User: The target is methylated-DNA--protein-cysteine methyltransferase from Burkholderia.

Target sequence: MTPALLIPSPLGDIAVRIEHDALTGLFFVGQKYYPSLAIAADAHAHVGASSLARHIADEVAEYFSGTRHTFSVPIQLNGTAFQRGVWQQLLAIPFGELVSYGDVTERLGLPMSAARAVGGAIGRNPVAIMVPCHRVIGASGSLTGYAGGIERKRALLSLEGARFVRGDRHAAQQAFAF

Starting minibinder: MELYEIDGARVRVAEFAGRSIVFVDAPPGTRFRYRRRRFTVDRFGVAVLRLSRRRRFSPADLRRLR

The predicted pose of the binder on its target:
Amino acid sequence: MTPALLIPSPLGDIAVRIEHDALTGLFFVGQKYYPSLAIAADAHAHVGASSLARHIADEVAEYFSGTRHTFSVPIQLNGTAFQRGVWQQLLAIPFGELVSYGDVTERLGLPMSAARAVGGAIGRNPVAIMVPCHRVIGASGSLTGYAGGIERKRALLSLEGARFVRGDRHAAQQAFAF
Amino acid sequence: MELYEIDGARVRVAEFAGRSIVFVDAPPGTRFRYRRRRFTVDRFGVAVLRLSRRRRFSPADLRRLR
């Protein structure tokens, strides 16, 4: 197991877990559901020693600078089949767009009674930012929660200029939420 | 990260990748000016400024409009 690396961000340090030449974890240090990680000695100094780690750090820096909207880093999402299905739906949410928890549930082909379980999987997303769970909010516009903290969620959404793309879709979703 | 309180806004300044990234937290719709830039705090209660390289954030240059 390769020790985790740390990369800086404007919202605090980010722990990077790489396994088998793929990104398997991206966590704000101290976030909810923060895993036990072996941290490399001089973890910041070692980012440049791996071409994948440098690639990840560069894409994160470009995202925060406003020049990158999509990521090319190879990601492997480890979880239950249900969790992976949810996380794959998150990957489809474009930069700057918002969806509701109900939207994600509907896109999975699940009844609205599953929305709570879908929300649980969203909250356990192992790859912050690049798997964009921050783009999922309550149908009323409520941020509800974020493993990295609501303050970080607000900042990420504002960095993206995020909005609902289709207002009539949002209204149609609310009409079926009963 | 530097923290300020300016005209009712909590302001956080992070130096990152050779630039200052400034987060202005205030009620949604609050308007500000920073030098020649005018901006409005978004629906999430945040506005984000990315300053040019080698330009430090100047707290005296940020002020609320109206």

Reply: All structures and outcomes here are computed predictions, with no binding measurements behind them.

User: What does R43D/V48F do in the first round?

Reply: Predicted binding is reduced. The binder's loop residue R43 only grazes target A162 and R163, while D43 rests against target F164, as binder F44 now does. On strand 6, V48 touches target S158 and L159, but the larger F48 keeps only L159. Neither swap is carried forward.

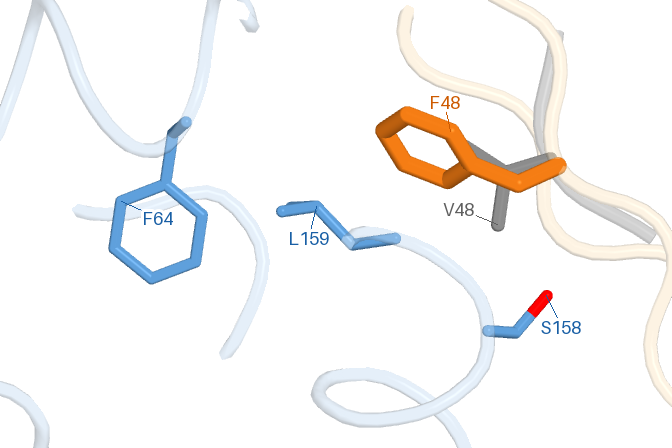
V48F is shown with the old side chain in gray, the new one in orange, and target F64, S158 and L159 in blue. The close-ups each come from a single predicted structure, whose polar contacts are dashed; a bond that most other predictions lack is treated as absent in the text.

User: What about F16R/F23V?

Reply: The calculation strongly disfavors it. Binder F16, on strand 2, covers target P8, S9, P10, A61 and F64, and F23, on strand 3, covers target P10, L11, A155 and L159. The variant has no reliable pose, plausibly because this largely nonpolar surface loses two aromatic partners at once.

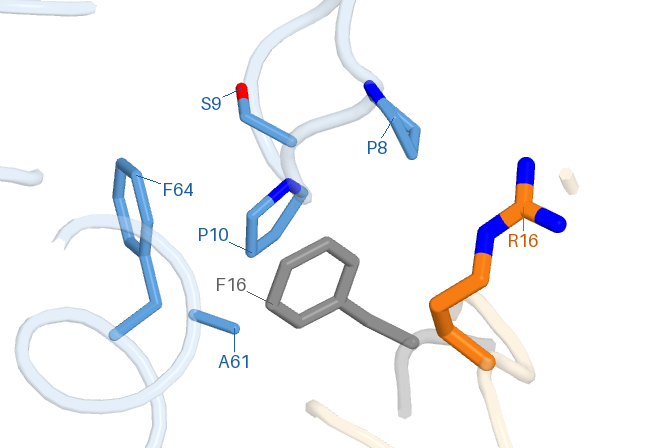
F16R is overlaid on the earlier pose beside target P8, S9, P10, A61 and F64.

User: And R50Y/A60D?

Reply: This pair is predicted to diminish binding greatly. Binder R50, on strand 6, hydrogen-bonds to the backbone of target F64 and S65, whereas the binder's loop residue A60 has no lasting contact. The variant cannot be placed with confidence, so what either new side chain does is unknown.

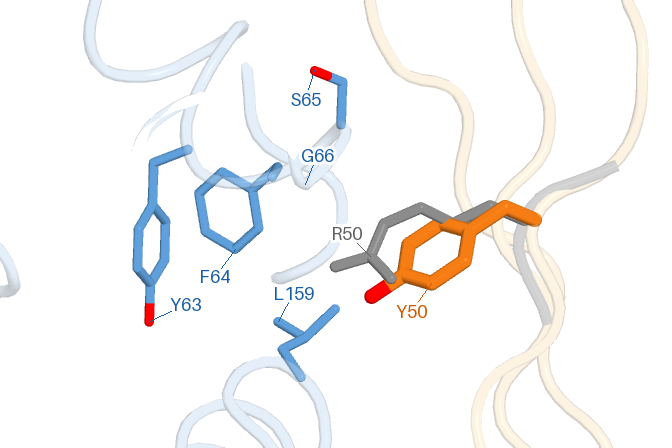
R50Y is overlaid on the earlier pose near target F64, S65 and G66.

User: How does R10L/D42E fare?

Reply: It is computed to be unfavorable. On binder strand 2, uncharged leucine cannot keep R10's salt bridge to target E151. On strand 5, glutamate retains D42's charge but is longer, and the hydrogen bond to target S158 disappears. A new bond from the backbone of binder V46 to S158 apparently does not compensate.

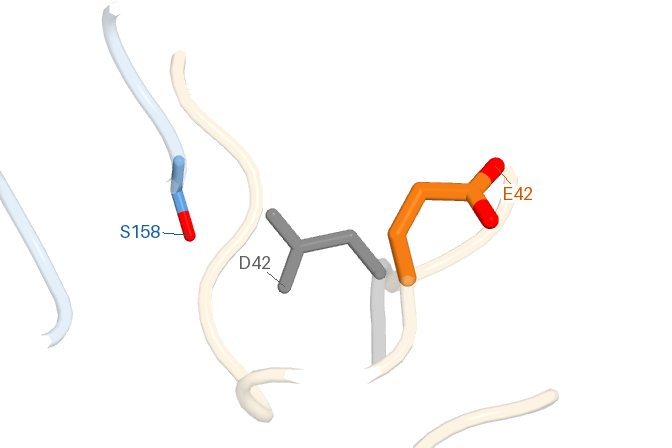
D42E is shown beside target S158.

User: What happens with F23V/V46T?

Reply: Predicted binding is sharply reduced, and no dependable pose emerges. Binder F23 again loses its ring, while V46, which lies against target R154 and S158 from strand 6, trades a methyl for a hydroxyl. Both swaps remove nonpolar surface, and either could be responsible.

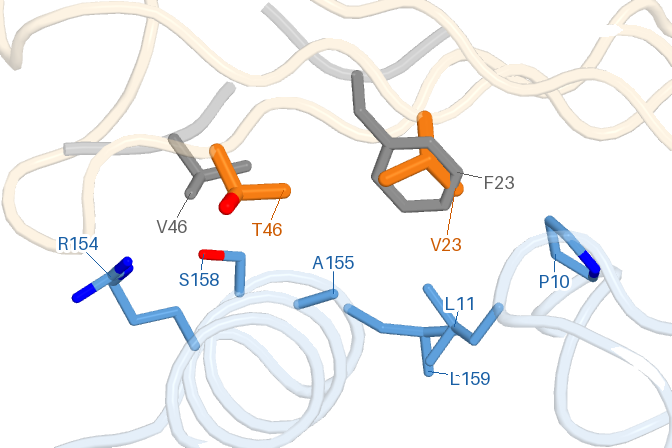
F23V/V46T is shown with target P10, L11, R154, A155, S158 and L159.

User: What about F16R/F44W?

Reply: The pair is predicted to be deleterious. Binder R16 hydrogen-bonds to the backbone of target P8 and touches A61, covering less than F16 does. In a binder loop, W44 keeps F44's contacts with target L143, R154 and L157 and adds L98 and S158. A pose survives here, hinting that F16R alone may not explain the second round.

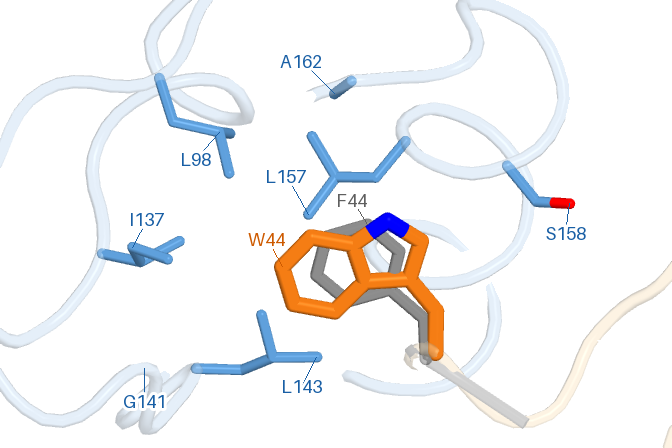
F44W is shown among target L98, L143, L157 and S158.

User: How does A14S/R43D fare?

Reply: Predicted binding is improved, and this becomes the running best. On binder strand 2, S14 touches target P10 just as alanine does. D43 replaces arginine's glancing contacts with packing against target F164 and Q173 and a hydrogen bond to Q173. Binder F44 also gains target F164, and binder D25 gains target F178. R43D appears in the unfavorable first round too, so it cannot take the credit alone.

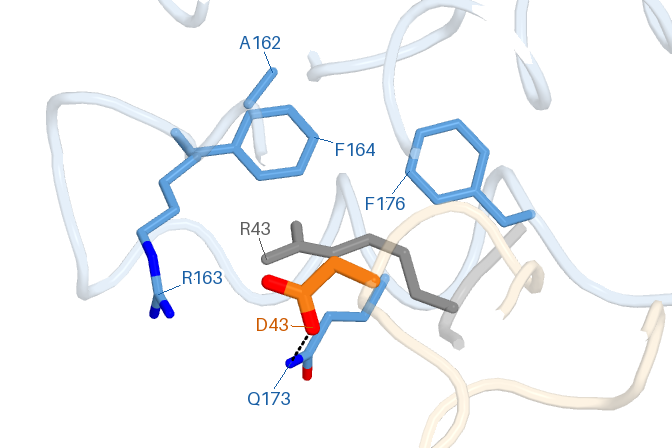
R43D is shown with target A162, R163, F164 and Q173.

User: On that design, what does D43H/V46P do?

Reply: It is computed to be highly unfavorable, leaving the pose uncertain. Histidine replaces the aspartate that meets target F164 and Q173, and proline replaces the valine beside target R154 and S158. Proline lacks a backbone NH and often distorts strands, which may matter here.

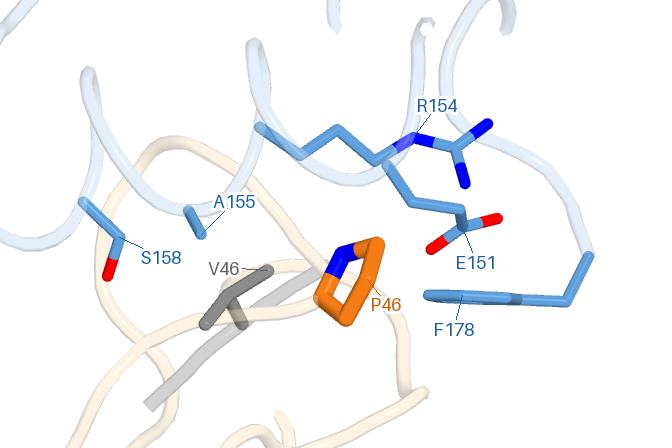
V46P is overlaid on the earlier pose near target R154, A155 and S158.

User: And F23W/F44L?

Reply: Predicted binding is greatly reduced. Binder W23 keeps target L11, A155 and L159 but loses P10. In the running best, F44 spans target L98, R154, L157, A162, F164 and F176, whereas L44 packs against just L143, L157 and F164. Binder V48 also loses target L159. New polar links, including a salt bridge from binder D25 to target R154, seem a poor exchange for that packing.

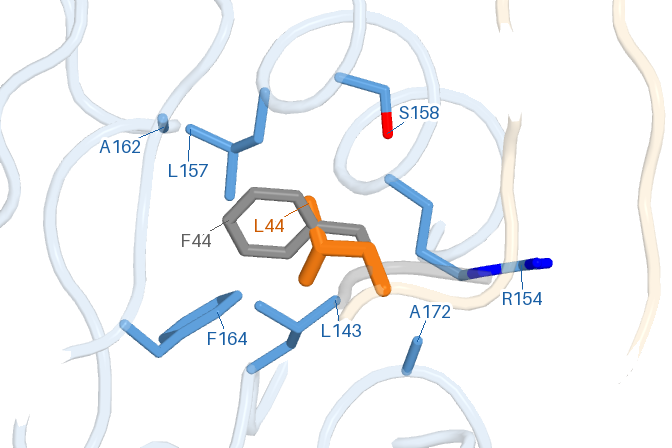
F44L is shown with target L143, R154, L157 and F164.

User: What comes of A17S/F44Y?

Reply: It is strongly disfavored by the calculation, with no trustworthy pose. The binder's loop residue A17 has no persistent target contact, so suspicion falls on adding a hydroxyl to F44 in its mostly nonpolar surroundings. The paired swaps leave that unproven.

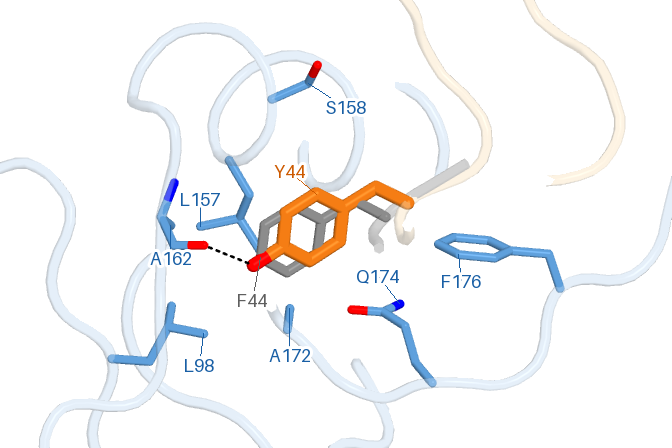
F44Y is shown with target L98, L157, A162 and F176.

User: What about S14L/V46T?

Reply: These swaps are predicted to be severely deleterious, and the binder's placement is unresolved. Leucine may crowd target P10, where alanine and serine both fit. V46T, beside target R154 and S158, again accompanies a large loss, though it never appears alone.

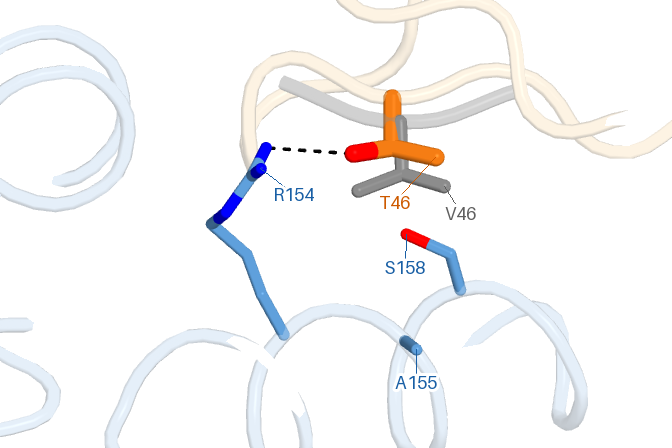
V46T is shown beside target R154, A155 and S158.

User: How does P27N/R50Y do?

Reply: The calculation disfavors it. The binder's loop residue P27 touches target F178, but N27 does not. Y50 still lies against target S65 and bonds to the F64 backbone, yet loses arginine's bond to the S65 backbone, which binder R19 picks up. Binder F23 also loses target L159. Arginine's several hydrogen-bond donors may suit this stretch of backbone better than a single hydroxyl.

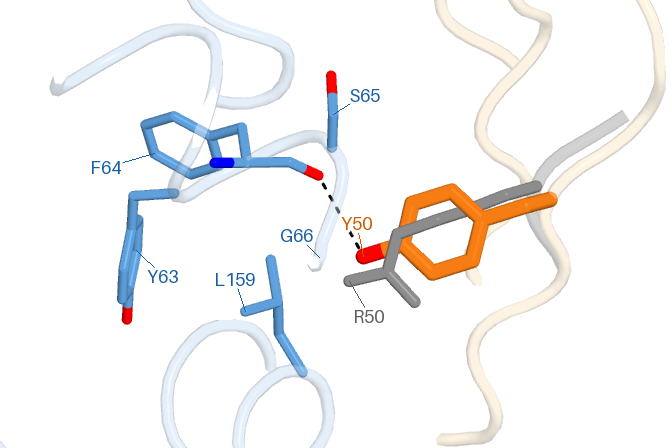
R50Y is shown with target F64, S65 and G66.

User: And F23M/D42N?

Reply: The pair is predicted to diminish binding sharply. Flexible methionine replaces the binder's ring over target P10, L11, A155 and L159, and asparagine removes the charge from the partner of target S158. With no reliable pose, contacts cannot separate the two effects.

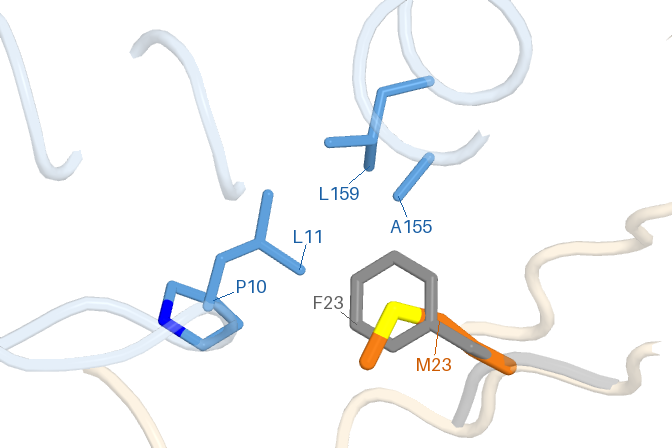
F23M is overlaid on the earlier pose among target P10, L11, A155 and L159.

User: What does R10L/R50M do?

Reply: It is computed to be very unfavorable, and no clear pose remains. Leucine cannot form R10's salt bridge with target E151, nor can methionine donate R50's hydrogen bonds to the backbone of target F64 and S65. Losing both polar anchors is a plausible cause.

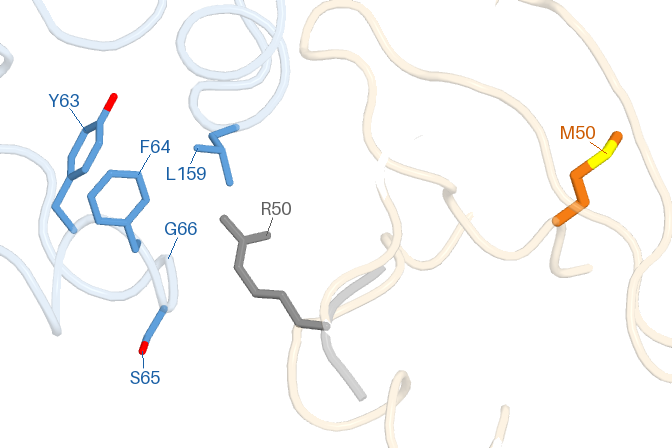
R50M is overlaid on the earlier pose near target F64, S65 and G66.

User: What about S14V/F44D?

Reply: Predicted binding is much reduced, with the pose in doubt. Valine brings a branched side chain next to target P10. Aspartate puts a charge where the binder's ring meets target L98, L157 and F164, and shedding its water there is probably costly.

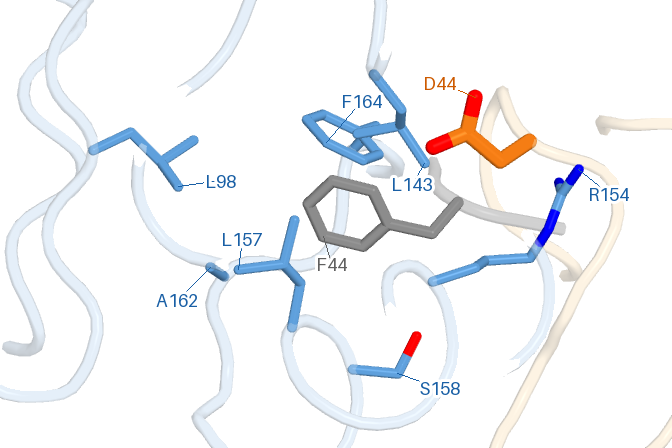
F44D is shown among target L98, L143, R154, L157 and F164.

User: And P28G/V46W?

Reply: The calculation heavily disfavors this pair and yields no convincing pose. Glycine may loosen the binder loop where P28 touches target F176, while tryptophan may be too bulky for valine's place against target R154 and S158.

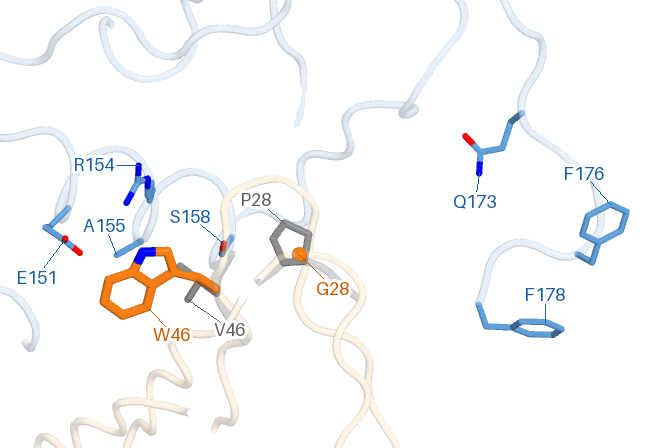
P28G/V46W is shown with target R154, S158, Q173 and F176.

User: What happens with F16L/I21F?

Reply: It is predicted to boost binding, and both swaps join the running best. Binder L16 keeps target P8, S9, P10 and A61 but gives up F64. On strand 3, where I21 touches only target P10, F21 also reaches F64 and S65. Binder S14 gains a hydrogen bond to the P10 backbone, while binder D25 loses target F178. In effect, the ring covering F64 moves to the next strand, so the swaps may complement each other.

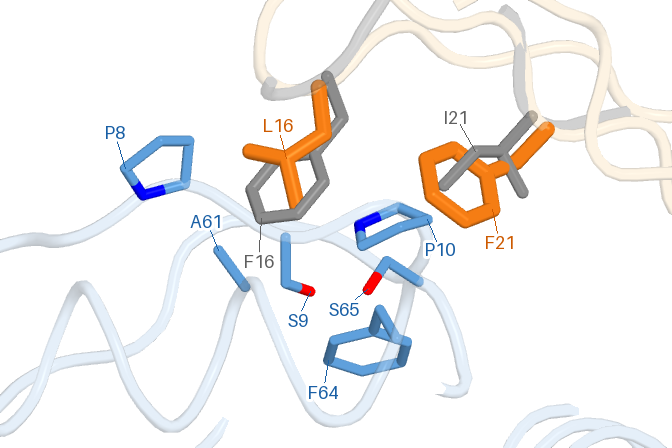
F16L/I21F is shown with target P8, S9, P10, A61, F64 and S65.

User: On that design, what does L16V/D43L do?

Reply: It is predicted to be strongly deleterious, and the binder has no settled placement. The shorter valine may fall short of target P8, S9, P10 and A61, while leucine removes the binder's charge beside target F164. Neither swap is kept.

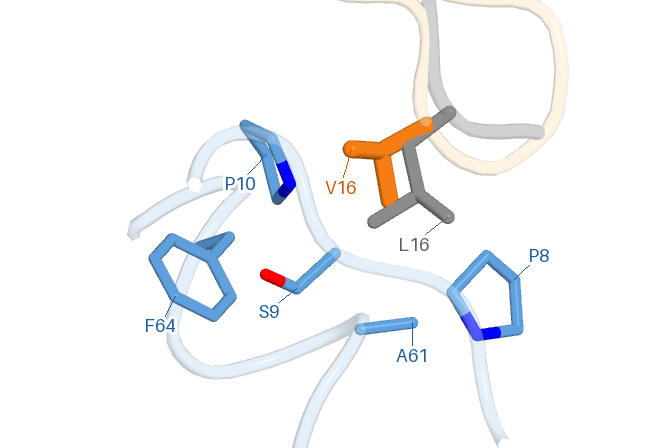
L16V is overlaid on the earlier pose beside target P8, S9, P10 and A61.

User: Which design is best overall, and what does this target want from a binder?

Reply: The best carries A14S/F16L/I21F/R43D, and its predicted binding is greatly improved over the start, with a confidently modelled interface.

Final sequence: MELYEIDGARVRVSELAGRSFVFVDAPPGTRFRYRRRRFTVDDFGVAVLRLSRRRRFSPADLRRLR

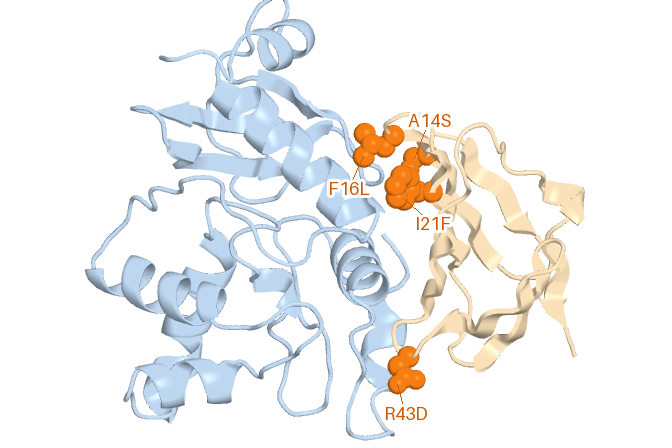
The final complex shows the target in pale blue and the binder in pale orange, with side chains that differ from the start as orange spheres.

The predictions favor phenylalanine at three binder positions: F21 against target P10, F64 and S65; F23 against target P10, L11, A155 and L159; and F44 in the target patch around L98, L143, L157 and F164. Smaller binder residues fill in around them, with S14 and L16 at the target's P10 loop and V46 and V48 along the target helix bearing S158 and L159.

The favored design also keeps polar anchors. Binder R10 and R12 pair with target E151, binder D42 bonds to target S158, and binder R50 bonds to the backbone of target F64 and S65, while binder D43 sits against target F164.

Because every round combines swaps, the cautions are inferences. The predictions argue against replacing binder F23 or F44, even with other aromatics, putting larger nonpolar residues at 14 or 48, shortening or charging L16, placing threonine, proline or tryptophan at 46, and giving up the polar anchors.